# Reading the interface between a minibinder and a cytochrome chaperone domain

The target is a ubiquinol-cytochrome c chaperone domain-containing protein from Alphaproteobacteria: MVLGLFRRRSREAGHKVYCEIVAQARQPAFYTDFLVPDTIDGRFDLIVVHAVLYFRRMRSEGPKIAEFTQEVFDLFFQDMDASLREMGVSDTRVPKKVKVMGEAFYGRADAYIPAIENADVNELAAALGRNLYPDNPEPVAQKRLALYTLAAAKKLADQPAGELTVGKLGWPAPEDFSNIQV

The starting design is a 71-residue minibinder: SMTLPEVLVKRLRELAKFLEDPDADFMLKMIVHFAKLMGMSMKEFLEIAEKNNLLEKIDRKKIEKFFTKYQ

A model of the two together, with the target as the first chain:
């Protein structure tokens, strides 16, 4: 029932945006250079960072973009369901896990968006650290990831909406940030 | 394309058909979260829901709770 609201047909362009967000979040540098754990949780948290950047950017495009943006949002919930099943989570456990991940998405957006809007590297690094490095702090990597995230926010802000609605997302290269002196 | 208020009304009308479902509160929470993510205030949300007669079935107090940040 709950997931049925997220099973709407999506436009090809919405799927392209979703795929570009996921593809960027899966860049190997995040795991090898930024030391994000290469686990289902680490992969999820990197997707959330990039999704939050996209949704924050789309706020500024006014009211008529909302249906398209809702379609992209729904694809994340559809993919959570599919990914959990692919990883072997039982059919009876998937609905509960999707709810937990949906709650996590919201909580992370609440932490990341204010830090991005304030351009507060330390606040953003702390929020990223709590979510992406839950077991072992990585203070240098966390700060580099925050700098990457702020650069990504700026790069999306500089793109015209017409590119962002057809899946032409101009992400920075994460390896440009992996050796920054912090 | 539908505006954010039109998307909201459509989704709340769908939810209103299934208010006895054990997941109805999660569905409402996600509808509120998307609206908030897109910059809608609690006041705007409630005005739209009231204008469309959705508060007769959907609990205003739950909407207010889901707009409130919990620590």
């Amino acid at each position: 029932m709950v997931l049925g609201l997220f099973r709407r047909r999506s436009r090809e362009a919405g799927h392209k945006v979703y795929c570009e967000i996921v593809a960027q979040a899966r860049q190997p540098a995040f795991y090898t250079d930024f030391l994000v754990p290469d686990t289902i949780d680490g992969r999820f948290d990197l997707i959330v960072v990039h999704a939050v950047l996209y949704f924050r950017r789309m706020r500024s495009e006014g009211p008529k973009i909302a249906e398209f943006t809702q379609e992209v949002f729904d694809l994340f919930f559809q993919d959570m369901d599919a990914s959990l099943r692919e990883m072997g989570v039982s059919d009876t456990r998937v609905p509960k896990k999707v709810k937990v991940m949906g709650e996590a998405f919201y909580g992370r957006a609440d932490a990341y968006i204010p830090a991005i809007e304030n351009a507060d590297v330390n606040e953003l690094a702390a929020a990223l650290g709590r979510n992406l490095y839950p077991d072992n702090p990585e203070p240098v990597a966390q700060k580099r990831l925050a700098l990457y995230t702020l650069a990504a926010a700026k790069k999306l802000a500089d793109q015209p909406a017409g590119e962002l609605t057809v899946g032409k997302l101009g992400w920075p290269a994460p390896e440009d940030f992996s050796n920054i002196q912090v | 394309s539908m505006t954010l208020p039109e998307v909201l009304v459509k989704r709340l009308r769908e939810l209103a058909k299934f208010l006895e479902d054990p997941d109805a509160d999660f569905m409402l929470k996600m509808i509120v979260h998307f609206a908030k993510l897109m910059g809608m205030s609690m006041k705007e949300f409630l005005e739209i829901a009231e204008k469309n007669n959705l508060l007769e079935k959907i609990d205003r107090k739950k909407i207010e709770k889901f707009f409130t940040k919990y620590q």

The site is mostly helical. On the target, Phe55, Phe73, Phe77 and Tyr106 offer aromatic surfaces among charged residues such as Asp74, Lys99, Glu103 and Asp110. The binder lays its second helix across this region, while its first helix sits by the target's Glu67 and Gln70.

None of these binders has been made or tested, and all structures and binding effects are predictions. Every swap is in the binder, and each mutant is built from, and compared with, the best design so far.

## The second helix and the aromatic patch

The first mutant carries p.Asp21Asn, p.Met27Ile, p.His33Gln and p.Leu37Phe, and predicted binding goes down. In the starting binder, loop residue Asp21 only grazes the target. Along the second helix, Met27 rests on the target's Val2 and Leu5, His33 on Tyr106, and Leu37 on Phe55 and Phe73. The mutant has no reliable pose, so no single swap can be blamed.

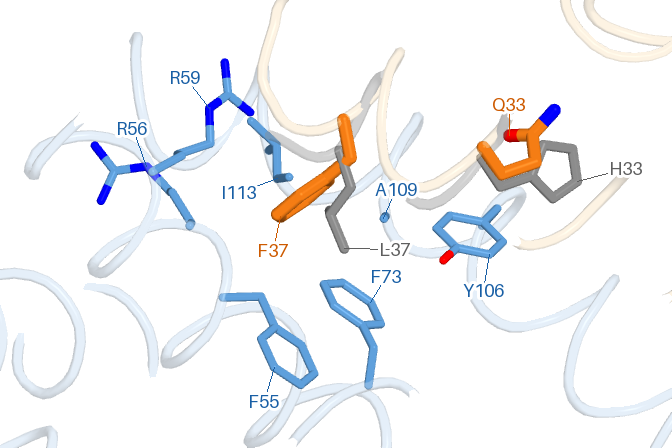
The swaps p.Leu37Phe and p.His33Gln near target Phe55, Phe73 and Tyr106, with old side chains gray, new ones orange and target residues blue. In every panel, a dashed line is a polar contact in that particular model; the text counts only contacts that most of the models share.

Engagement of the target by the p.Met30Lys mutant is predicted to intensify greatly. Methionine at this second-helix position lies against the target's Phe6, Phe77 and Gly102. Lysine keeps Phe77, picks up Phe73 and forms a salt bridge with Asp74. It probably suits the spot because its hydrocarbon stem can cover the rings while its charged tip reaches the acid. This becomes the best design so far.

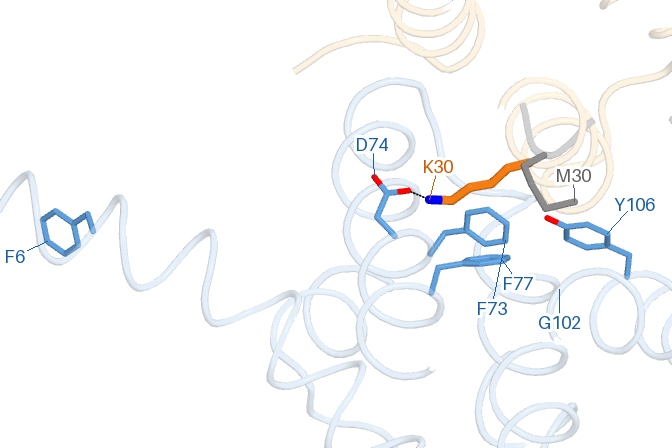
The swap p.Met30Lys among target Phe73, Asp74 and Phe77.

Next come p.Lys29Glu, p.His33Asn and p.Ile48Met: modelled binding deteriorates sharply. The binder's Lys29 had paired with target Glu103 and, like His33, leaned on Tyr106, while Ile48 in the third helix had no steady contact. Putting an acid opposite an acid looks costly, but without a dependable pose that is only a guess.

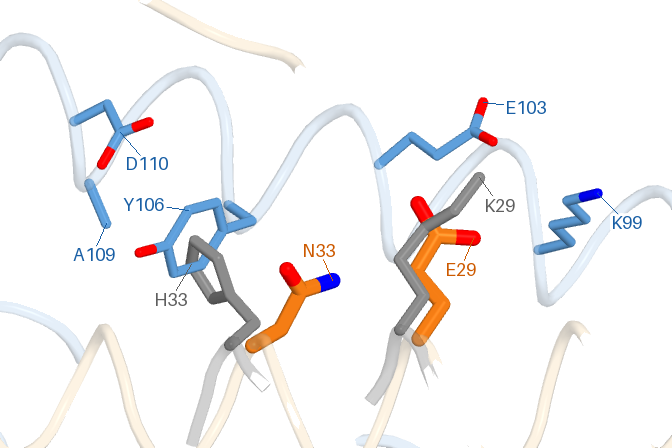
The swaps p.Lys29Glu and p.His33Asn near target Glu103 and Tyr106.

## The loops and ends

With p.Pro22Phe, p.Asp23Tyr, p.Gly39Ser and p.Tyr70Met, the binder is predicted to hold the target far less firmly. All four positions are in loops. Pro22 and Gly39 had hardly met the target, but Asp23 made a salt bridge with its Lys99, and Tyr70 lay across its Glu103, Tyr106, Gly107 and Asp110, hydrogen bonding to Glu103. No convincing pose emerges to show which change matters.

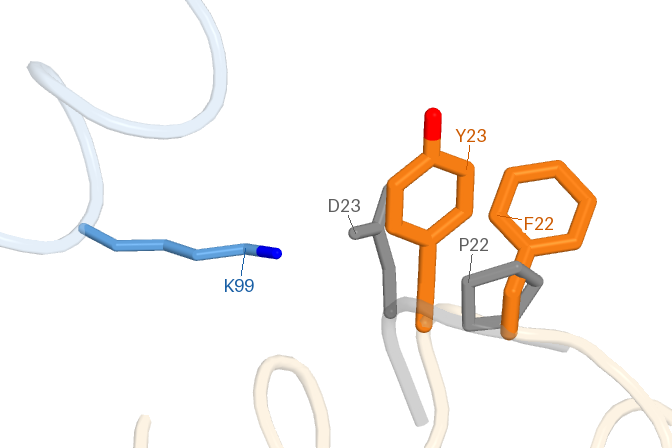
The swaps p.Asp23Tyr and p.Pro22Phe near target Lys99, laid onto the earlier design's pose.

If p.Met2Leu, p.Asp23Ser and p.Lys69Leu are present, the binder's hold is expected to loosen greatly. Met2, near the binder's tip, had rested on target Glu67 with a backbone hydrogen bond, and Lys69 in the fourth helix had no lasting contact. Serine lacks the charge that paired Asp23 with target Lys99, which may contribute, though the mutant's placement is uncertain.

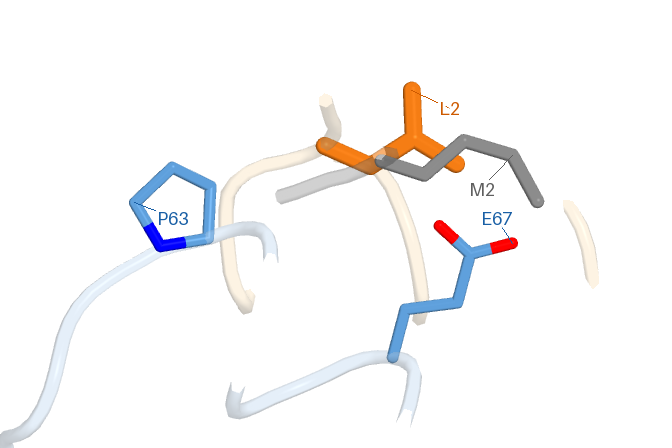
The swap p.Met2Leu beside target Pro63 and Glu67.

## Along the second helix

On its own, p.His33Asn brings a large fall in predicted affinity. The binder's histidine ring had been resting on target Tyr106. Asparagine is smaller and not aromatic, so it may cover that ring less well in this setting, but there is no trustworthy pose to check.

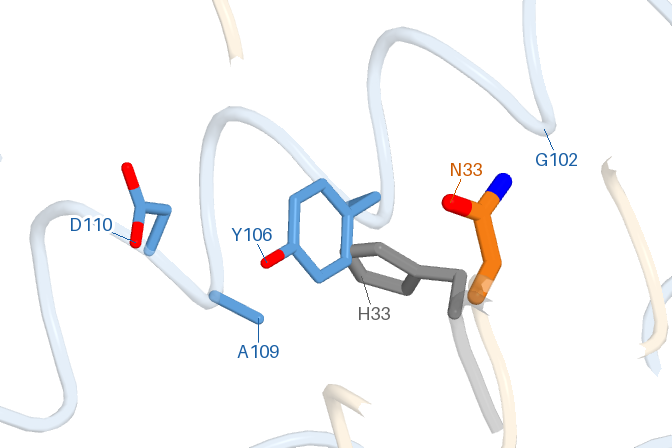
The swap p.His33Asn near target Tyr106 and Asp110.

Putting p.Lys30Tyr on the binder sends predicted binding far down. Tyrosine still lies against the target's Phe73 and Phe77, but the salt bridge to Asp74 becomes a hydrogen bond. Elsewhere, binder Lys29 leaves target Tyr106, and binder Tyr70 loses its bond to Glu103. The comparison suggests that position 30 benefits from charge and flexibility as well as nonpolar surface.

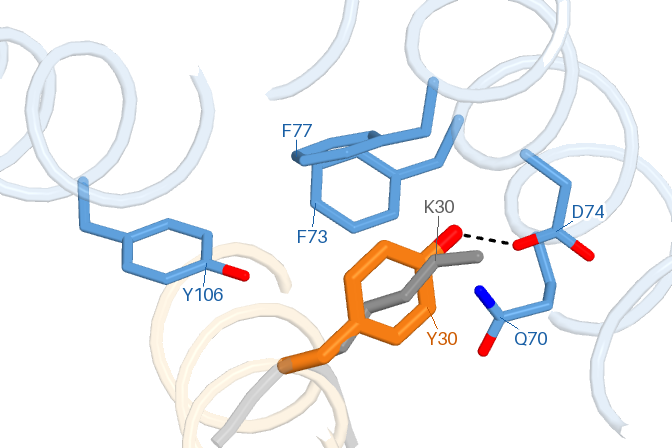
The swap p.Lys30Tyr facing target Phe73, Asp74 and Phe77.

Engagement by the p.Met38Gln mutant is predicted to wane steeply. Met38, at the end of the binder's second helix, had nestled against the target's Met58 and Thr69. Glutamine has similar reach but a polar tip, and no credible pose shows where that tip goes.

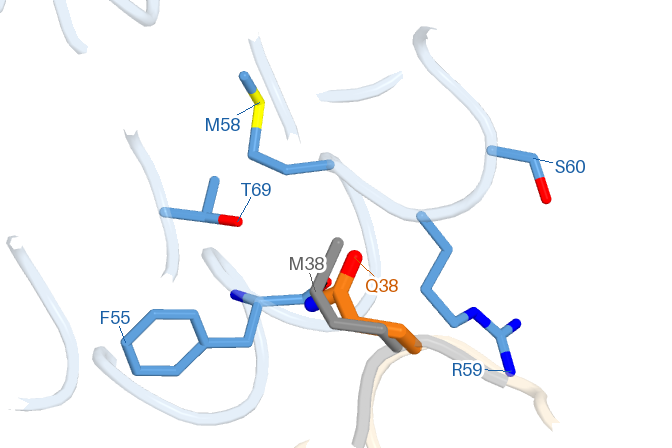
The swap p.Met38Gln near target Phe55, Met58 and Thr69.

Now take p.Lys29Glu, p.His33Asn and p.Met38Gln together: modelled binding improves greatly, giving a new best design so far. The binder's Gln38 trades methionine's packing for a hydrogen bond to the backbone of target Phe55. Asn33 and Glu29 both stay on target Tyr106, although Glu29 now faces a like charge in Glu103. Binder Phe26 gains target Val98, while Asp23 loses its salt bridge to Lys99.

Each of these swaps has already appeared in a much poorer mutant, two of them alone. Their effects seem to depend on one another, and the contacts do not explain why.

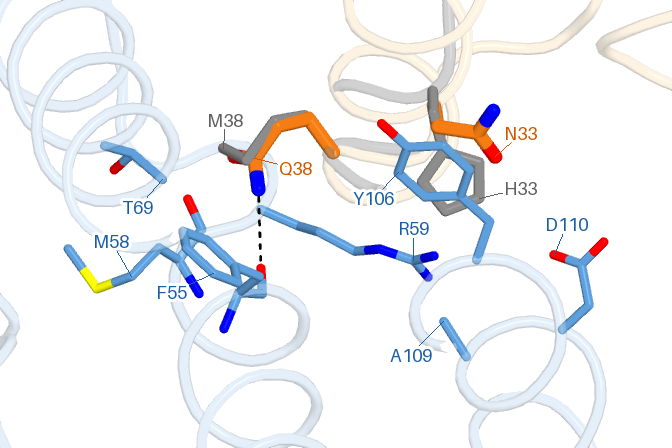
The swaps p.Met38Gln and p.His33Asn with target Phe55, Met58, Thr69 and Tyr106.

## The first helix and its neighbors

With p.Ser1Asp, p.Arg11Met and p.Asn33Gly, the binder is expected to grip much less firmly. Ser1 had touched the target's Lys64, Arg11 in the first helix had reached Gln70 and Asp74, and Asn33 had rested on Tyr106. All three replacements merely brush the target. Binder Lys30 also loses its salt bridge and Gln38 its hydrogen bond, so the damage appears to spread beyond the swapped positions.

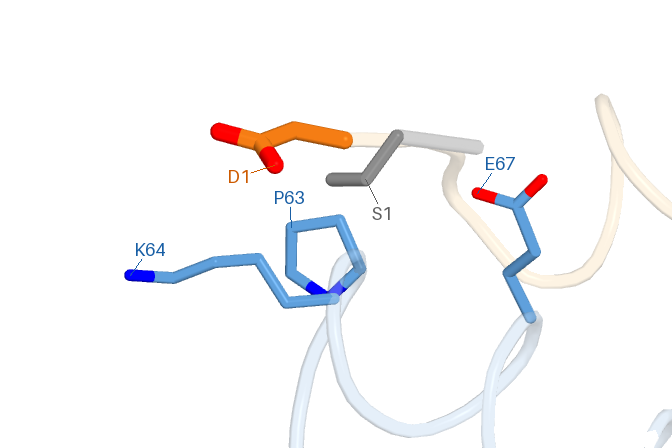
The swap p.Ser1Asp near target Pro63, Lys64 and Glu67.

When p.Lys36Leu, p.Leu37Thr and p.Gln38Val are present, the predicted hold loosens dramatically. This end of the second helix had supplied a salt bridge from Lys36 to target Asp110, packing from Leu37 on Phe55 and Phe73, and Gln38's bond to the target backbone. Leucine and valine cannot make those polar side-chain links, and threonine and valine are poor helix formers. Either could matter, but the pose is unresolved.

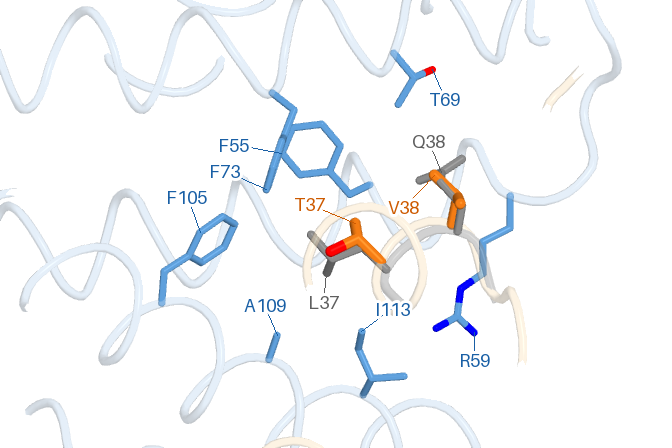
The swaps p.Leu37Thr and p.Gln38Val near target Phe55, Arg59 and Phe73, laid onto the earlier design's pose.

The combination of p.Glu29His, p.Lys30His, p.Gln38Tyr and p.Tyr70Phe shows a large drop in computed affinity. Histidine is shorter than the binder's Lys30 and usually neutral, making it an unlikely partner for target Asp74. The other swaps disturb position 29's contact with target Tyr106, replace the amide bonded to Phe55 and remove Tyr70's hydroxyl. With no settled pose, their effects cannot be separated.

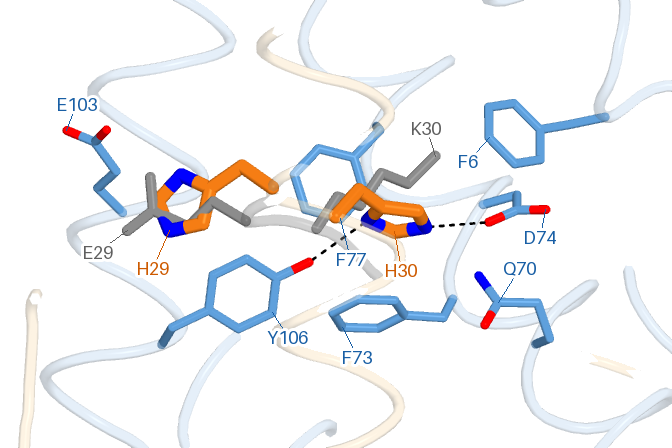
The swaps p.Lys30His and p.Glu29His near target Asp74, Phe77, Glu103 and Tyr106.

With p.Val7Leu, p.Arg11Gln, p.Phe18Arg and p.Lys65Glu on the binder, predicted binding goes up, and this becomes the best design so far. In the first helix, Val7 had touched the target's Glu67 and Gln70, while Leu7 rests on Gln70 alone. Gln11 gives up arginine's salt bridge with Asp74 and hydrogen bonds to Gln70, a natural pairing of amides. Binder positions 18, in a loop, and 65, in the fourth helix, have no steady contact before or after. The gain belongs to the set as a whole.

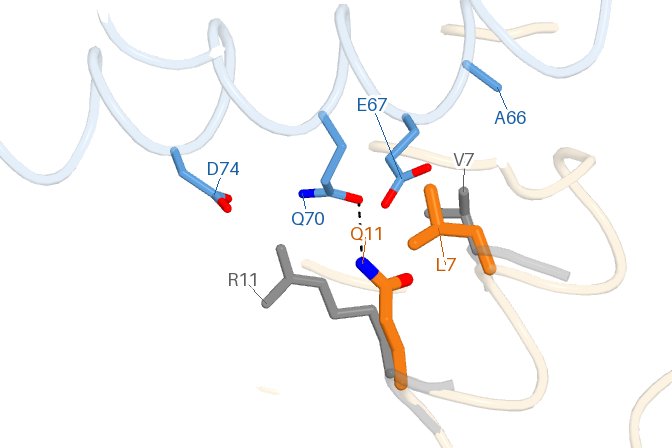
The swaps p.Val7Leu and p.Arg11Gln beside target Glu67, Gln70 and Asp74.

## Around the target's Glu103, Tyr106 and Asp110

Engagement by the mutant with p.Glu29Met, p.Asn33Leu, p.Leu37Asn and p.Tyr70Trp is predicted to weaken greatly. The binder's Met29 and Leu33 both lie on target Tyr106, and Trp70 covers the same residues as tyrosine did. Asn37, however, abandons the target's Phe55, Phe73 and Phe105 and only skims Arg59. The binder shifts, and its Lys30 leaves target Phe77. Losing leucine from an aromatic pocket is a plausible cause, though it is not isolated here.

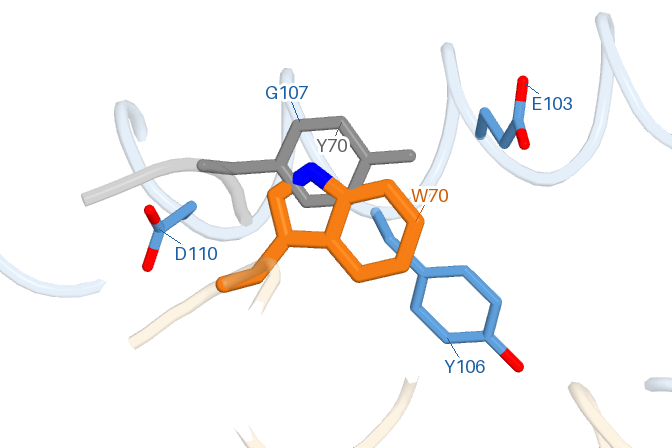
The swap p.Tyr70Trp over target Glu103, Tyr106, Gly107 and Asp110.

For p.Lys36His alone, modelled binding deteriorates severely. The binder's Lys36 had reached from the second helix to form a salt bridge with target Asp110. Histidine probably lacks both the length and the charge to do so, although no reliable pose confirms this.

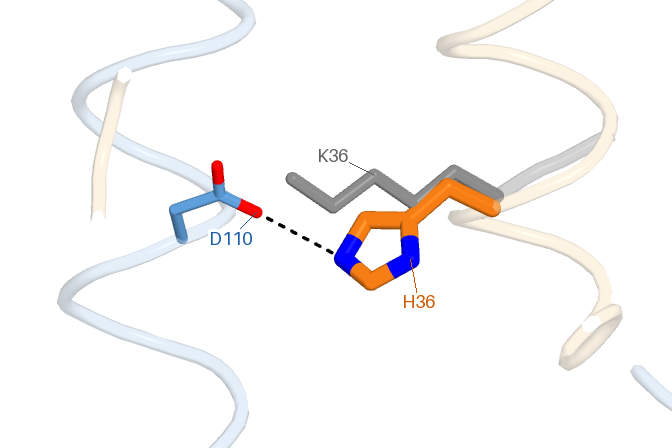
The swap p.Lys36His near target Asp110.

With p.Lys69Ala, the binder is predicted to hold the target less firmly. By now, Lys69 in the fourth helix forms a salt bridge with target Glu103, despite lying near the positive Lys99. Alanine makes no steady contact, and binder Leu37 also slips off target Phe55. The salt bridge seems to be worth more than the nearby repulsion costs.

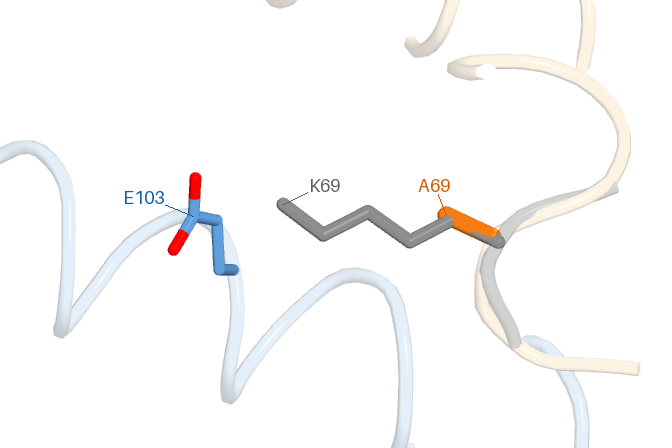
The swap p.Lys69Ala beside target Glu103.

Given p.Glu29Ser, p.Lys30Tyr, p.Leu37Tyr and p.Lys69Asp, the binder's hold is expected to loosen greatly. The pose shifts, and Ser29 hardly reaches target Tyr106. Binder Tyr30 spreads over the target's aromatic rings and hydrogen bonds to Asp74, but makes no salt bridge. Tyr37 leaves the phenylalanine pocket for the target's Ala109, Asp110 and Ile113, while Asp69 loses Glu103 and sits against the like-charged Asp110. The new contacts apparently do not make up for the old ones.

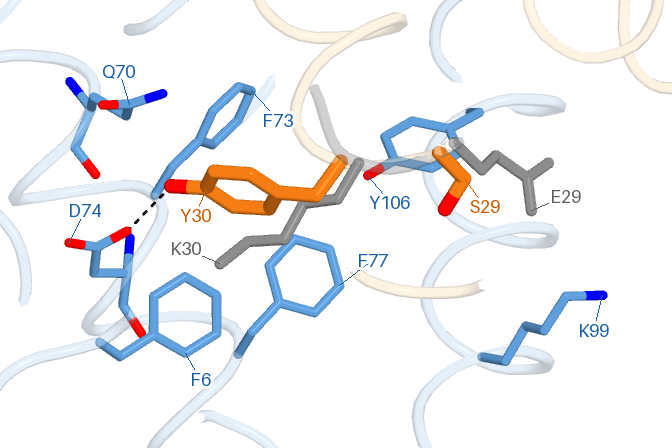
The swaps p.Lys30Tyr and p.Glu29Ser near target Phe73, Asp74, Phe77 and Tyr106.

## What this target wants

The best design overall carries p.Val7Leu, p.Arg11Gln, p.Phe18Arg, p.Lys29Glu, p.Met30Lys, p.His33Asn, p.Met38Gln and p.Lys65Glu. It is predicted to bind far better than the starting design, with a confidently modelled interface.

Its sequence is: SMTLPELLVKQLRELAKRLEDPDADFMLEKIVNFAKLQGMSMKEFLEIAEKNNLLEKIDRKKIEEFFTKYQ

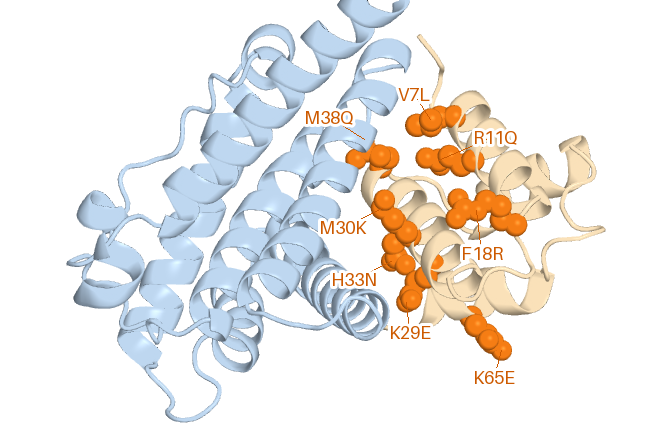
The whole final complex, with the target pale blue, the binder pale orange and side chains that differ from the start as orange spheres.

The predictions favor a second helix that covers the target's phenylalanines with nonpolar side chains: Phe26, Phe34 and Leu37. They also favor long, positive side chains facing the target's acids, with binder Lys30 on Asp74, Lys36 on Asp110 and Lys69 on Glu103. Single swaps support all three lysines, and introducing Lys30 is the only improvement traceable to one swap.

Around that core, the favored binder rests Tyr70 by target Tyr106 and meets target Gln70 with Leu7 and the amide of Gln11. Glu29, Asn33 and Gln38 are best treated as a package, since Asn33 and Gln38 each lower predicted binding when introduced alone.

The predictions argue against replacing those lysines with rings or short side chains. Leu37 is also worth keeping, as every mutant that changes it fares worse, though always alongside other swaps.